Reading a Nanobody Interface, One Substitution at a Time

The target is a YybH family protein from Ancylobacter, and the binder is a nanobody that covers one continuous patch of it. Much of that patch is a strand surface running through the target's Asn112, His114, Asp116 and Leu118 to Val124. Around it lie a loop with Leu60 and Leu61, the helix residues His77 and Tyr78, the loop from Val79 to Tyr82, and His146. The patch is largely greasy, but it is dotted with histidines, tyrosine hydroxyls and one acidic residue, so a binder meets both kinds of chemistry there.

Every structure and every effect on binding described here was computed by a prediction model, not measured at the bench, and is best read as a reasonable guess.

Target sequence: MASVFRAGESCAINKHRRGSHMSLLSVTNDVETRWNAAASPWDAAALADIYNDDALFFGLLPEFFVGRRAIEAYFSHYVGLYSGVSLSLVDQEIREISPTIVAAQGFGEIRNTHCDGLVVSSRVRTSLVMTRSAKGWGISLHHFSHIPASFPKRALPAEA

Starting binder sequence: QVQLQESGGGLVQAGGSLRLSCAASGSTSGILFMGWYRQAPGKLRELVAAILFGVGTGYADSVKGRFTISRDNAKNTVYLQMNSLKAEDTAVYYCNAFALEGGTLQQYWGQGTQVTVSS

Folding the sequences together gives this model.
């Protein structure tokens, strides 16, 4: 049958897969770009504006931060220490939860430039949930955490 | 209020090693950053190694691969392991810290410890 040989199933499959992945990648790239623009030079208010009003945040301080105002307070702790900070999201797994909700989990490479010019580099685990509103995409959940180096030392036997 | 006390300086031959220590005491819970500066005679003070608590470490290009900064969390003590020392490493080494106190960063300095590298 001639119709069987005319089916371009592989082309259609490749086109749908590529288009969907690039669309989700653009959401994370947009948020990453805006975060970096707000972080160099360090601007706590501009950083906080990327987060939605009720966003949930774990930074690298031990405290848990809820809401944009608390997140701005977190970023304000670093005023005067850095001339700038950059974040590169790497090895991210991205999921479309809905047309207005995107989740991303992977690693972040952070470069903190001290006011005296020295760069402190680190790699962290990251999780983000981004949601779309009339204003565009914002962060609703952002978690930074250290990559574990070893088992907890407190689990070692202290004495018999 | 944070007090910083350096130790471990001294005279060493080129190619040798030294380990500097900086013990932080007082109100240490707010410390975000500790670093080692050095100042050679006639030169500006330079930051050579830093540890940003909960984030990572960084080094000046002149000491990369030779110096290692580390932290003992239990003692609030930061170390600078200096290997393959060169004459140009001769300087007074100062410990530096930034700590949050009442929502603002405060900066603290140690008294300094002399490192002398003979060729």
């Amino acid at each position: 049958m001639a119709s069987v040989f005319r089916a371009g199933e592989s082309c259609a499959i490749n086109k749908h897969r590529r288009g969907s992945h690039m669309s989700l990648l653009s959401v994370t790239n947009d948020v990453e770009t805006r975060w970096n623009a707000a972080a160099s030079p360090w601007d706590a208010a501009a950083l906080a504006d990327i987060y939605n009003d009720d966003a949930l945040f774990f930074g690298l301080l031990p405290e848990f931060f809820v809401g944009r105002r608390a997140i701005e307070a977190y970023f304000s702790h670093y005023v005067g220490l850095y001339s700038g900070v950059s974040l590169s999201l790497v090895d991210q797994e991205i999921r479309e939860i809905s047309p207005t909700i995107v989740a991303a989990q992977g690693f972040g490479e952070i470069r903190n430039t001290h006011c005296d010019g020295l760069v402190v580099s680190s790699r962290v685990r990251t999780s983000l949930v981004m949601t779309r509103s009339a204003k565009g995409w914002g962060i609703s959940l952002h978690h930074f955490s250290h990559i574990p180096a070893s088992f907890p030392k407190r689990a070692l036997p202290a004495e018999a | 209020q944070v007090q910083l006390q350096e130790s471990g300086g001294g005279l060493v031959q080129a190619g040798g090693s030294l380990r500097l220590s900086c013990a932080a005491s007082g109100s240490t819970s707010g410390i975000l950053f500790m670093g080692w500066y050095r100042q050679a005679p006639g030169k500006l003070r330079e930051l050579v190694a830093a540890i940003l608590f909960g984030v990572g470490t960084g080094y000046a290009d002149s000491v990369k691969g030779r110096f290692t900064i580390s932290r003992d969390n239990a003692k609030n003590t930061v170390y600078l392991q200096m290997n393959s020392l060169k004459a140009e490493d001769t300087a007074v080494y100062y410990c530096n810290a930034f700590a949050l106190e009442g929502g603002t960063l405060q900066q603290y300095w140690g008294q300094g410890t002399q490192v002398t590298v003979s060729s």

Residues are numbered sequentially along each chain. In the starting model, the binder's first loop (CDR1) placed Leu32 against the target's Tyr78 and Phe33 against Leu81 and His114. Framework residues Tyr37 and Leu47 met the strands, the second loop (CDR2) lay near Leu60, Val120 and His146, and the third loop (CDR3) reached His77 and Leu81. Each round below changed the template, meaning the best design so far.

The first round tested p.Phe98His/p.Leu100Pro, both in CDR3. With this pair on the binder, predicted binding went up against the starting design, and the variant became the template. Phe98 had rested on the target's Leu81, and His98 did the same. Leu100 had packed against His77, whereas Pro100 only grazed it, while the binder's Leu32 picked up His77. A backbone hydrogen bond from Val55 to Ser122 disappeared. These contacts do not clearly explain the gain, and because the two substitutions came together, neither can be credited alone.

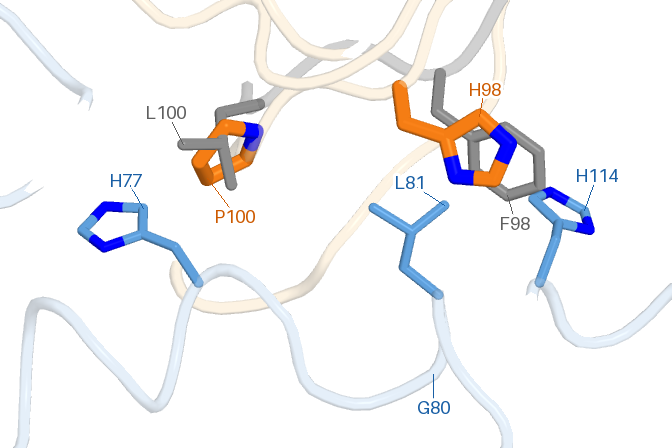
Close-up of p.Phe98His/p.Leu100Pro, with the old side chains in gray, the new ones in orange, and the target's His77, Gly80, Leu81 and His114 in blue. In every panel, a dashed line is a polar contact in that particular model; the description keeps to bonds found in a majority of the models.

The second round tested p.Phe53Tyr in CDR2. Once this substitution was adopted, the binder was predicted to hold the target more loosely, so the template stayed as it was. Phe53 had made no lasting contact with the target, while Tyr53 settled against Leu60. A new contact therefore did not bring a better prediction. One plausible reading is that the added hydroxyl, a polar group, was poorly suited to a greasy neighbor such as Leu60.

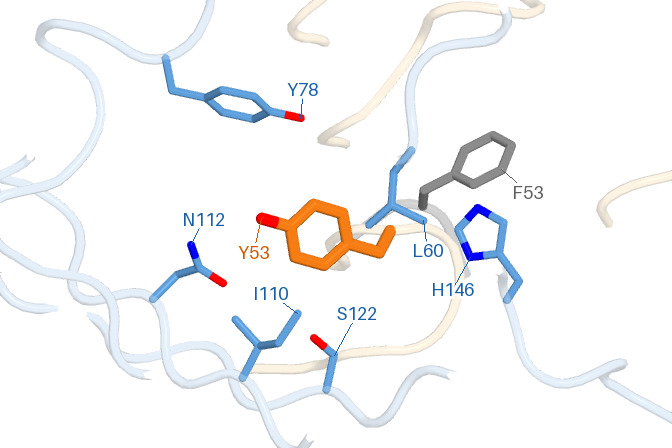
Close-up of p.Phe53Tyr, the old binder laid onto the new pose, with the target's Leu60, Tyr78, Ile110, Asn112, Ser122 and His146.

The third round tested p.Leu32Pro in CDR1. With the binder carrying it, the complex was predicted to be less stable, and the template was kept. In the template, Leu32 touched the target's Leu61, His77 and Tyr78; Pro32 kept only Leu61. The binder's Phe53 and Leu105 moved into contact with Leu60, His77 and Tyr78, but this did not make up the difference. Proline's smaller side chain probably filled less of this greasy pocket than leucine's.

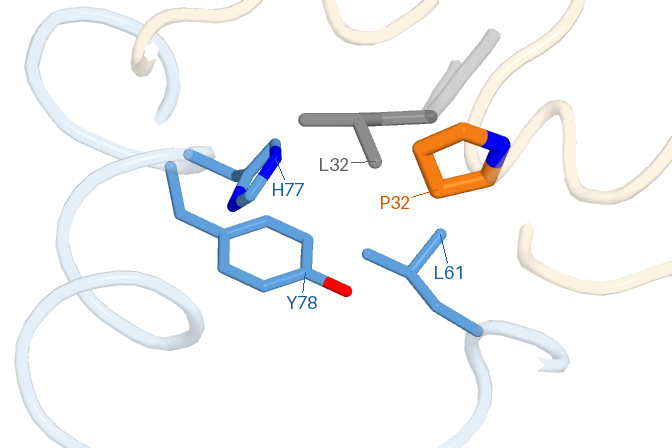
Close-up of p.Leu32Pro, with the target's Leu61, His77 and Tyr78.

The fourth round evaluated p.Phe33Glu, also in CDR1, and the resulting binder was predicted to be a far tighter one than the template. It became the new template. Phe33 had packed on the target's Leu81 and His114. Glu33 instead formed hydrogen bonds with Tyr82 and His114 and also lay against Tyr82. The hydrogen bond between the binder's Tyr37 and Asp116 was lost. The likely reason for the gain is that an acidic side chain could satisfy polar groups on the target that a phenylalanine could not.

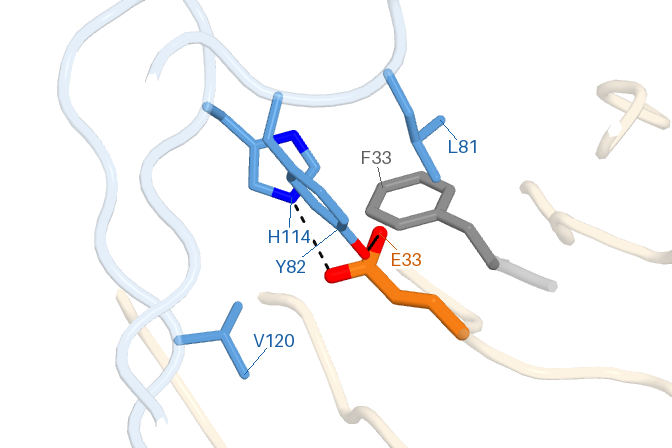
Close-up of p.Phe33Glu, with the target's Leu81, Tyr82, His114 and Val120.

The fifth round tested p.Val55Asp/p.Leu105Thr, one substitution in CDR2 and one in CDR3. What the pair did to predicted binding was weaken it, and the template stood. Val55 had only brushed the target's Arg123, and Asp55 had no lasting contact. Leu105 had packed on His77, Tyr78 and Leu81, with a backbone-to-backbone hydrogen bond to His77; Thr105 kept only a hydrogen bond from its side chain to the His77 backbone. The loss of greasy contact at 105 may have contributed, but the pair was never separated.

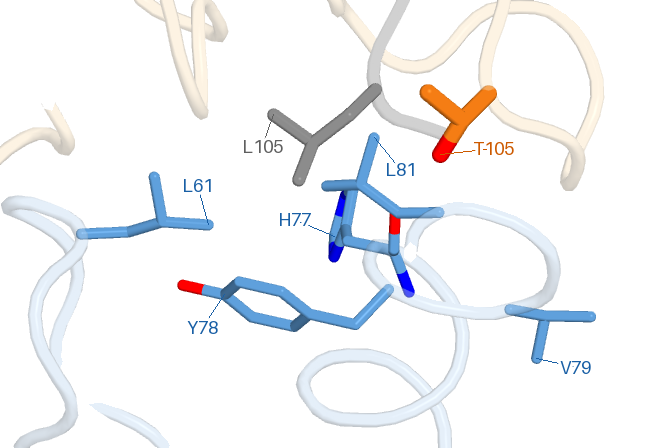
Close-up of p.Leu105Thr, with the target's Leu61, His77, Tyr78, Val79 and Leu81.

The sixth round tested p.Leu52Asn in CDR2. Judged against the template, the variant's predicted hold on the target was neither firmer nor looser to any meaningful degree, so it was not carried forward. Leu52 had made only light contact with several residues, among them Leu60, Tyr82 and Val120, while Asn52 rested more squarely on Val120. Since the leucine was not deeply engaged, replacing it with a polar side chain probably cost little.

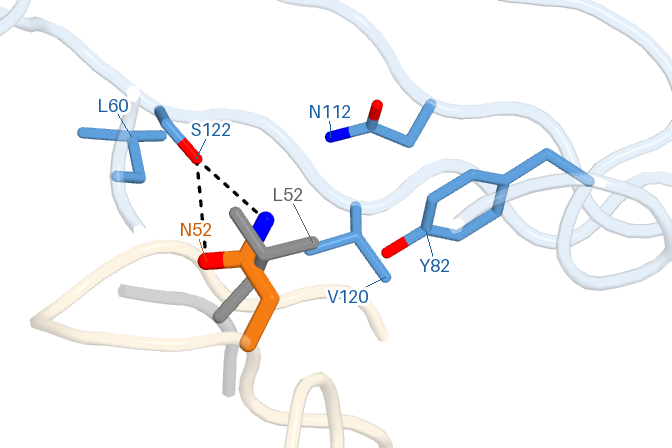
Close-up of p.Leu52Asn, with the target's Leu60, Tyr82, Asn112, Val120 and Ser122.

The seventh round placed p.Gly56Glu in CDR2. With it on the binder, predicted binding went down against the template, which was retained. Gly56 had lightly touched the target's Val120, Ser121 and Ser122; Glu56 packed on Ser122. The neighboring Thr57 lost its backbone-to-backbone hydrogen bond with Ser121. A possible reason is that the glutamate brought a negative charge to this spot without gaining a hydrogen bond or a charged partner in return.

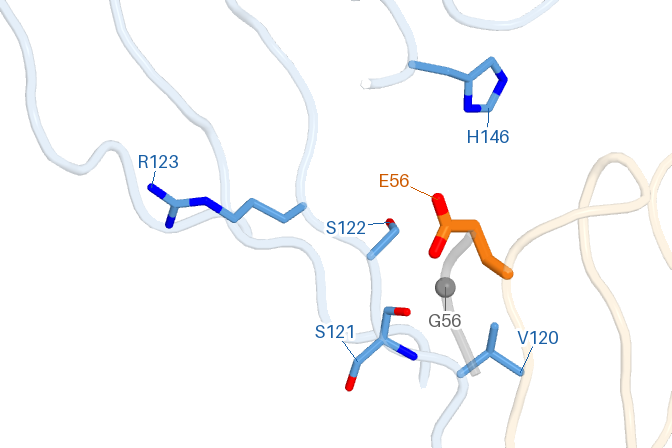
Close-up of p.Gly56Glu, with the target's Val120, Ser121, Ser122, Arg123 and His146.

The eighth round tested p.Gly54Arg, again in CDR2. Once it was adopted, the binder was predicted to bind the target about as before, and the template did not change. Gly54 had only skimmed His146, and Arg54 did no more, despite its much longer, positively charged side chain. That lack of new engagement fits the flat result, although some contacts made by Leu32, Pro100 and Leu105 shifted elsewhere.

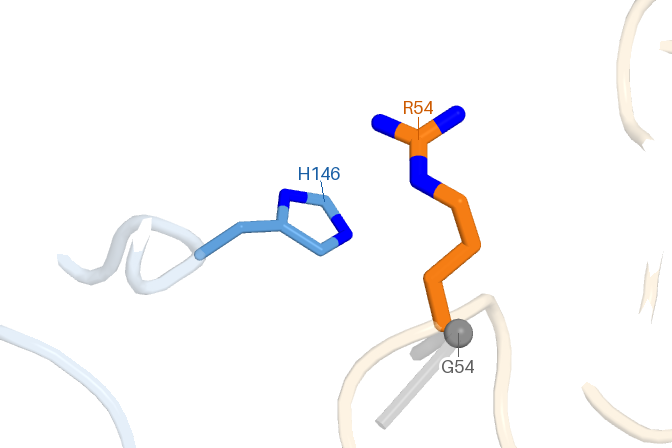
Close-up of p.Gly54Arg, with the target's His146.

The ninth round returned to CDR1 with p.Glu33Ser. With the binder carrying it, the complex was predicted to be far less stable, and Glu33 stayed in the template. Glu33's hydrogen bonds to the target's Tyr82 and His114 vanished, and Ser33 only grazed Leu81. The whole binder also shifted its position. Tyr37 regained its hydrogen bond to Asp116, but that was no remedy. Serine is polar yet short and uncharged, so it probably could not replace what glutamate supplied.

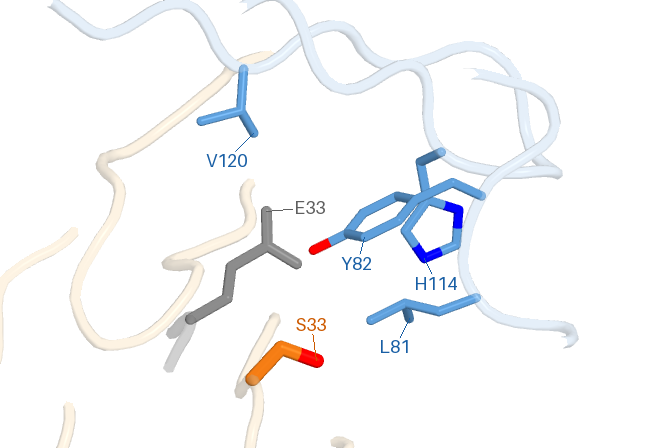
Close-up of p.Glu33Ser, with the target's Leu81, Tyr82, His114 and Val120.

The tenth round evaluated p.Ser29Asp/p.Gly103Arg, and the resulting binder was predicted to be looser than the template, which remained in place. Ser29 had brushed the target's Pro62, while Asp29 had no lasting contact. Gly103 and Arg103 alike touched Ser76 and His77 only lightly. Leu105 lost its backbone-to-backbone hydrogen bond with His77 and its packing on Tyr78. Those losses may matter, but the contacts cannot say which substitution was responsible.

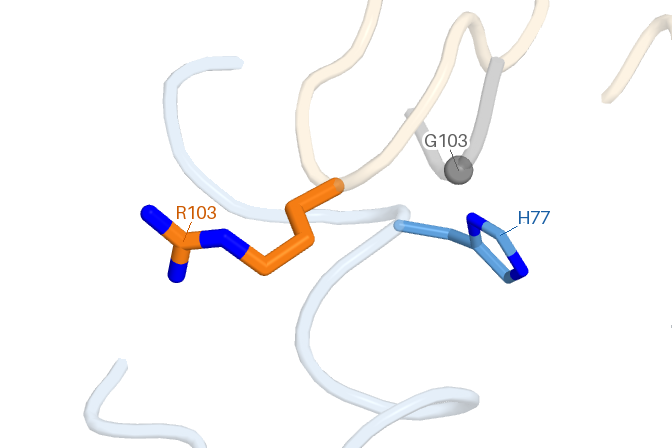
Close-up of p.Gly103Arg, with the target's His77.

The eleventh round tested p.Glu33Gln. What it did to predicted binding was weaken it greatly, so the template kept its glutamate. This is an instructive comparison, because glutamine is nearly the same size as glutamate but carries no charge. Gln33 still formed hydrogen bonds with the target's Tyr82 and His114, though it no longer packed on Tyr82. The negative charge itself therefore seems to matter, beyond the mere presence of hydrogen bonds.

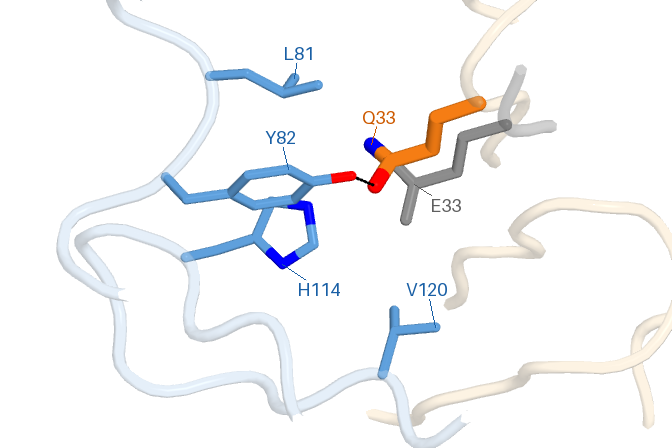
Close-up of p.Glu33Gln, with the target's Leu81, Tyr82, His114 and Val120.

The twelfth round tested p.Gly58Ile in CDR2. Judged against the template, the variant's predicted hold on the target was far looser, and Gly58 was kept. Gly58 had sat lightly against the target's Leu118, Val119 and Val120. With Ile58, the model could not settle on a trustworthy placement, so no contacts can be compared. The bulk of isoleucine, where glycine has no side chain, may simply have been too much for the space.

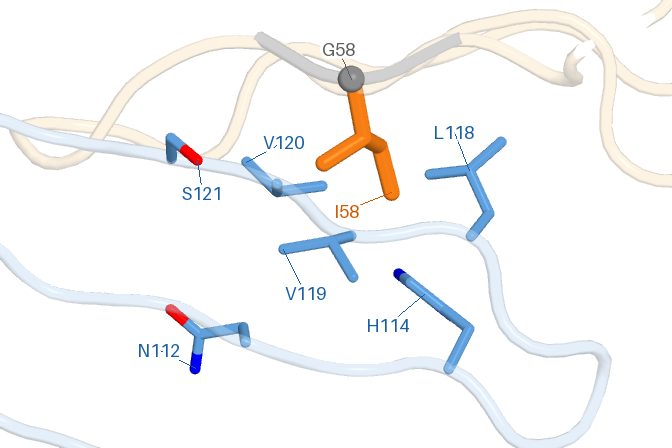
Close-up of p.Gly58Ile, the variant laid onto the earlier design's pose, with the target's Asn112, His114, Leu118, Val119, Val120 and Ser121.

The thirteenth round placed p.Gly56Tyr in CDR2. With it on the binder, predicted binding went up against the template, and Tyr56 was carried forward. Where Gly56 had made only light contact, Tyr56 packed on the target's Ser122 and His146 and formed a hydrogen bond with His146. Thr57 lost its backbone hydrogen bond with Ser121, just as it had with Glu56, so that loss alone does not decide the outcome. An aromatic ring with a hydroxyl probably suits this site because it can both pack and hydrogen-bond.

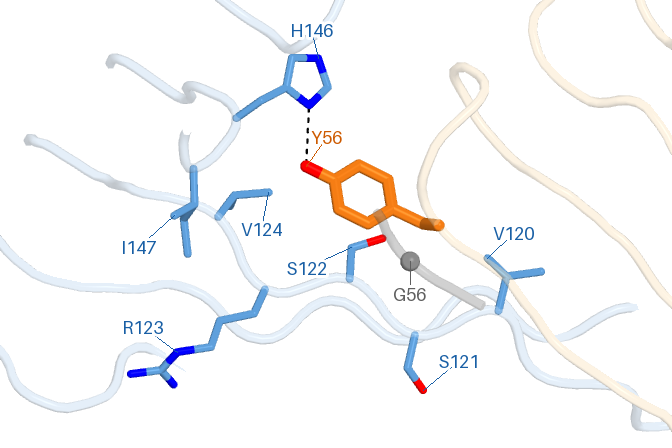
Close-up of p.Gly56Tyr, with the target's Val120, Ser121, Ser122, Arg123, Val124, His146 and Ile147.

The fourteenth round tried p.Gly58Ile again, now beside Tyr56. Once it was adopted, the binder was predicted to hold the target far more loosely, and the template was unchanged. Gly58 still lay lightly along Leu118, Val119 and Val120, and Ile58 again gave no dependable placement. The same inference about bulk applies, and the new neighbor did not relieve the problem.

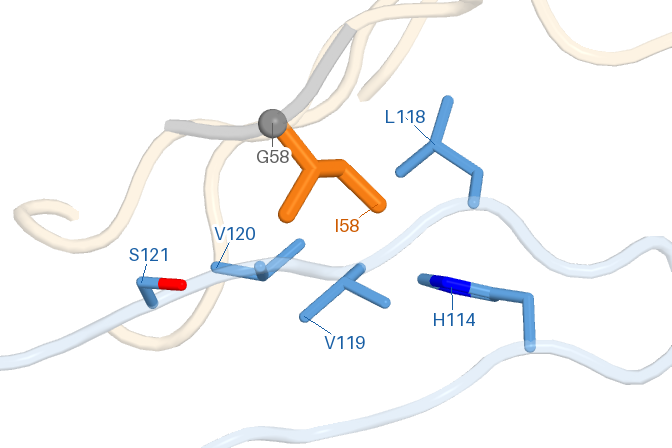
Close-up of p.Gly58Ile, the variant laid onto the earlier design's pose, with the target's His114, Leu118, Val119, Val120 and Ser121.

The fifteenth round tested p.Tyr56Val. With the binder carrying it, the complex was predicted to be far less stable, and Tyr56 was retained. Tyr56 had packed on Ser122 and His146 and hydrogen-bonded to His146. Valine has neither an aromatic ring nor a polar group to replace those interactions, which may explain the drop, but the model gave no reliable pose for Val56 from which to check.

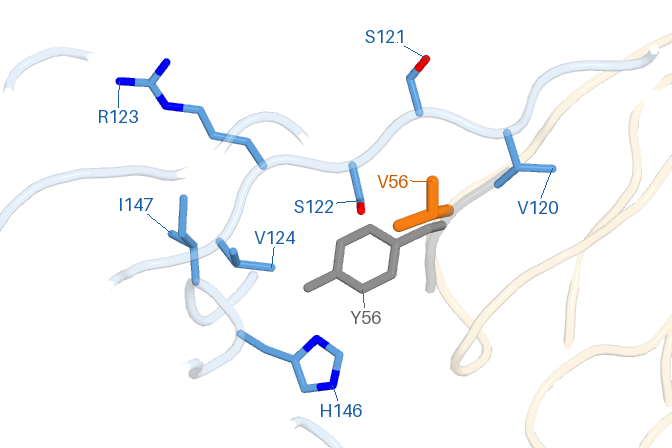
Close-up of p.Tyr56Val, with the target's Val120, Ser121, Ser122, Arg123, Val124, His146 and Ile147.

The best design overall was therefore the template from the thirteenth round, which carries p.Phe33Glu/p.Gly56Tyr/p.Phe98His/p.Leu100Pro relative to the start. It was predicted to bind far better than the starting design, and its interface was modelled with confidence.

Final binder sequence: QVQLQESGGGLVQAGGSLRLSCAASGSTSGILEMGWYRQAPGKLRELVAAILFGVYTGYADSVKGRFTISRDNAKNTVYLQMNSLKAEDTAVYYCNAHAPEGGTLQQYWGQGTQVTVSS

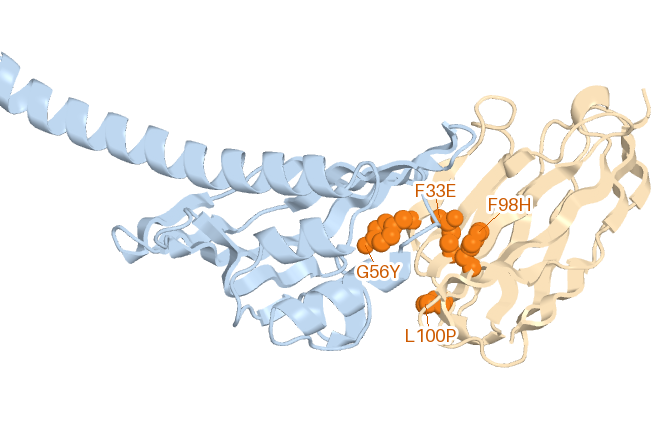
The whole final complex, with the target in pale blue, the binder in pale orange, and the side chains that differ from the start shown as orange spheres.

What does this target want from a binder? The predictions favor, above all, a glutamate at position 33, facing the target's Tyr82 and His114; phenylalanine, serine and glutamine all fared worse there, which points to both reach and negative charge. At position 56 they favor tyrosine, beside Ser122 and His146, over glycine, glutamate and valine. Position 58 should stay glycine rather than become isoleucine, given how close the strand lies. At position 32, leucine was preferred to proline near Leu61 and Tyr78, and at 53, phenylalanine was preferred to tyrosine. Positions 52 and 54 appear tolerant of the single changes tried. His98 and Pro100 helped as a pair, but their separate shares are unknown. Equal doubt surrounds the pairs at 55 and 105 and at 29 and 103, though keeping the greasy Leu105 near Leu81 looks prudent. The broader lesson is to avoid bulk where the backbone runs close to the target, and not to assume that an added contact, or even a preserved hydrogen bond, means better binding.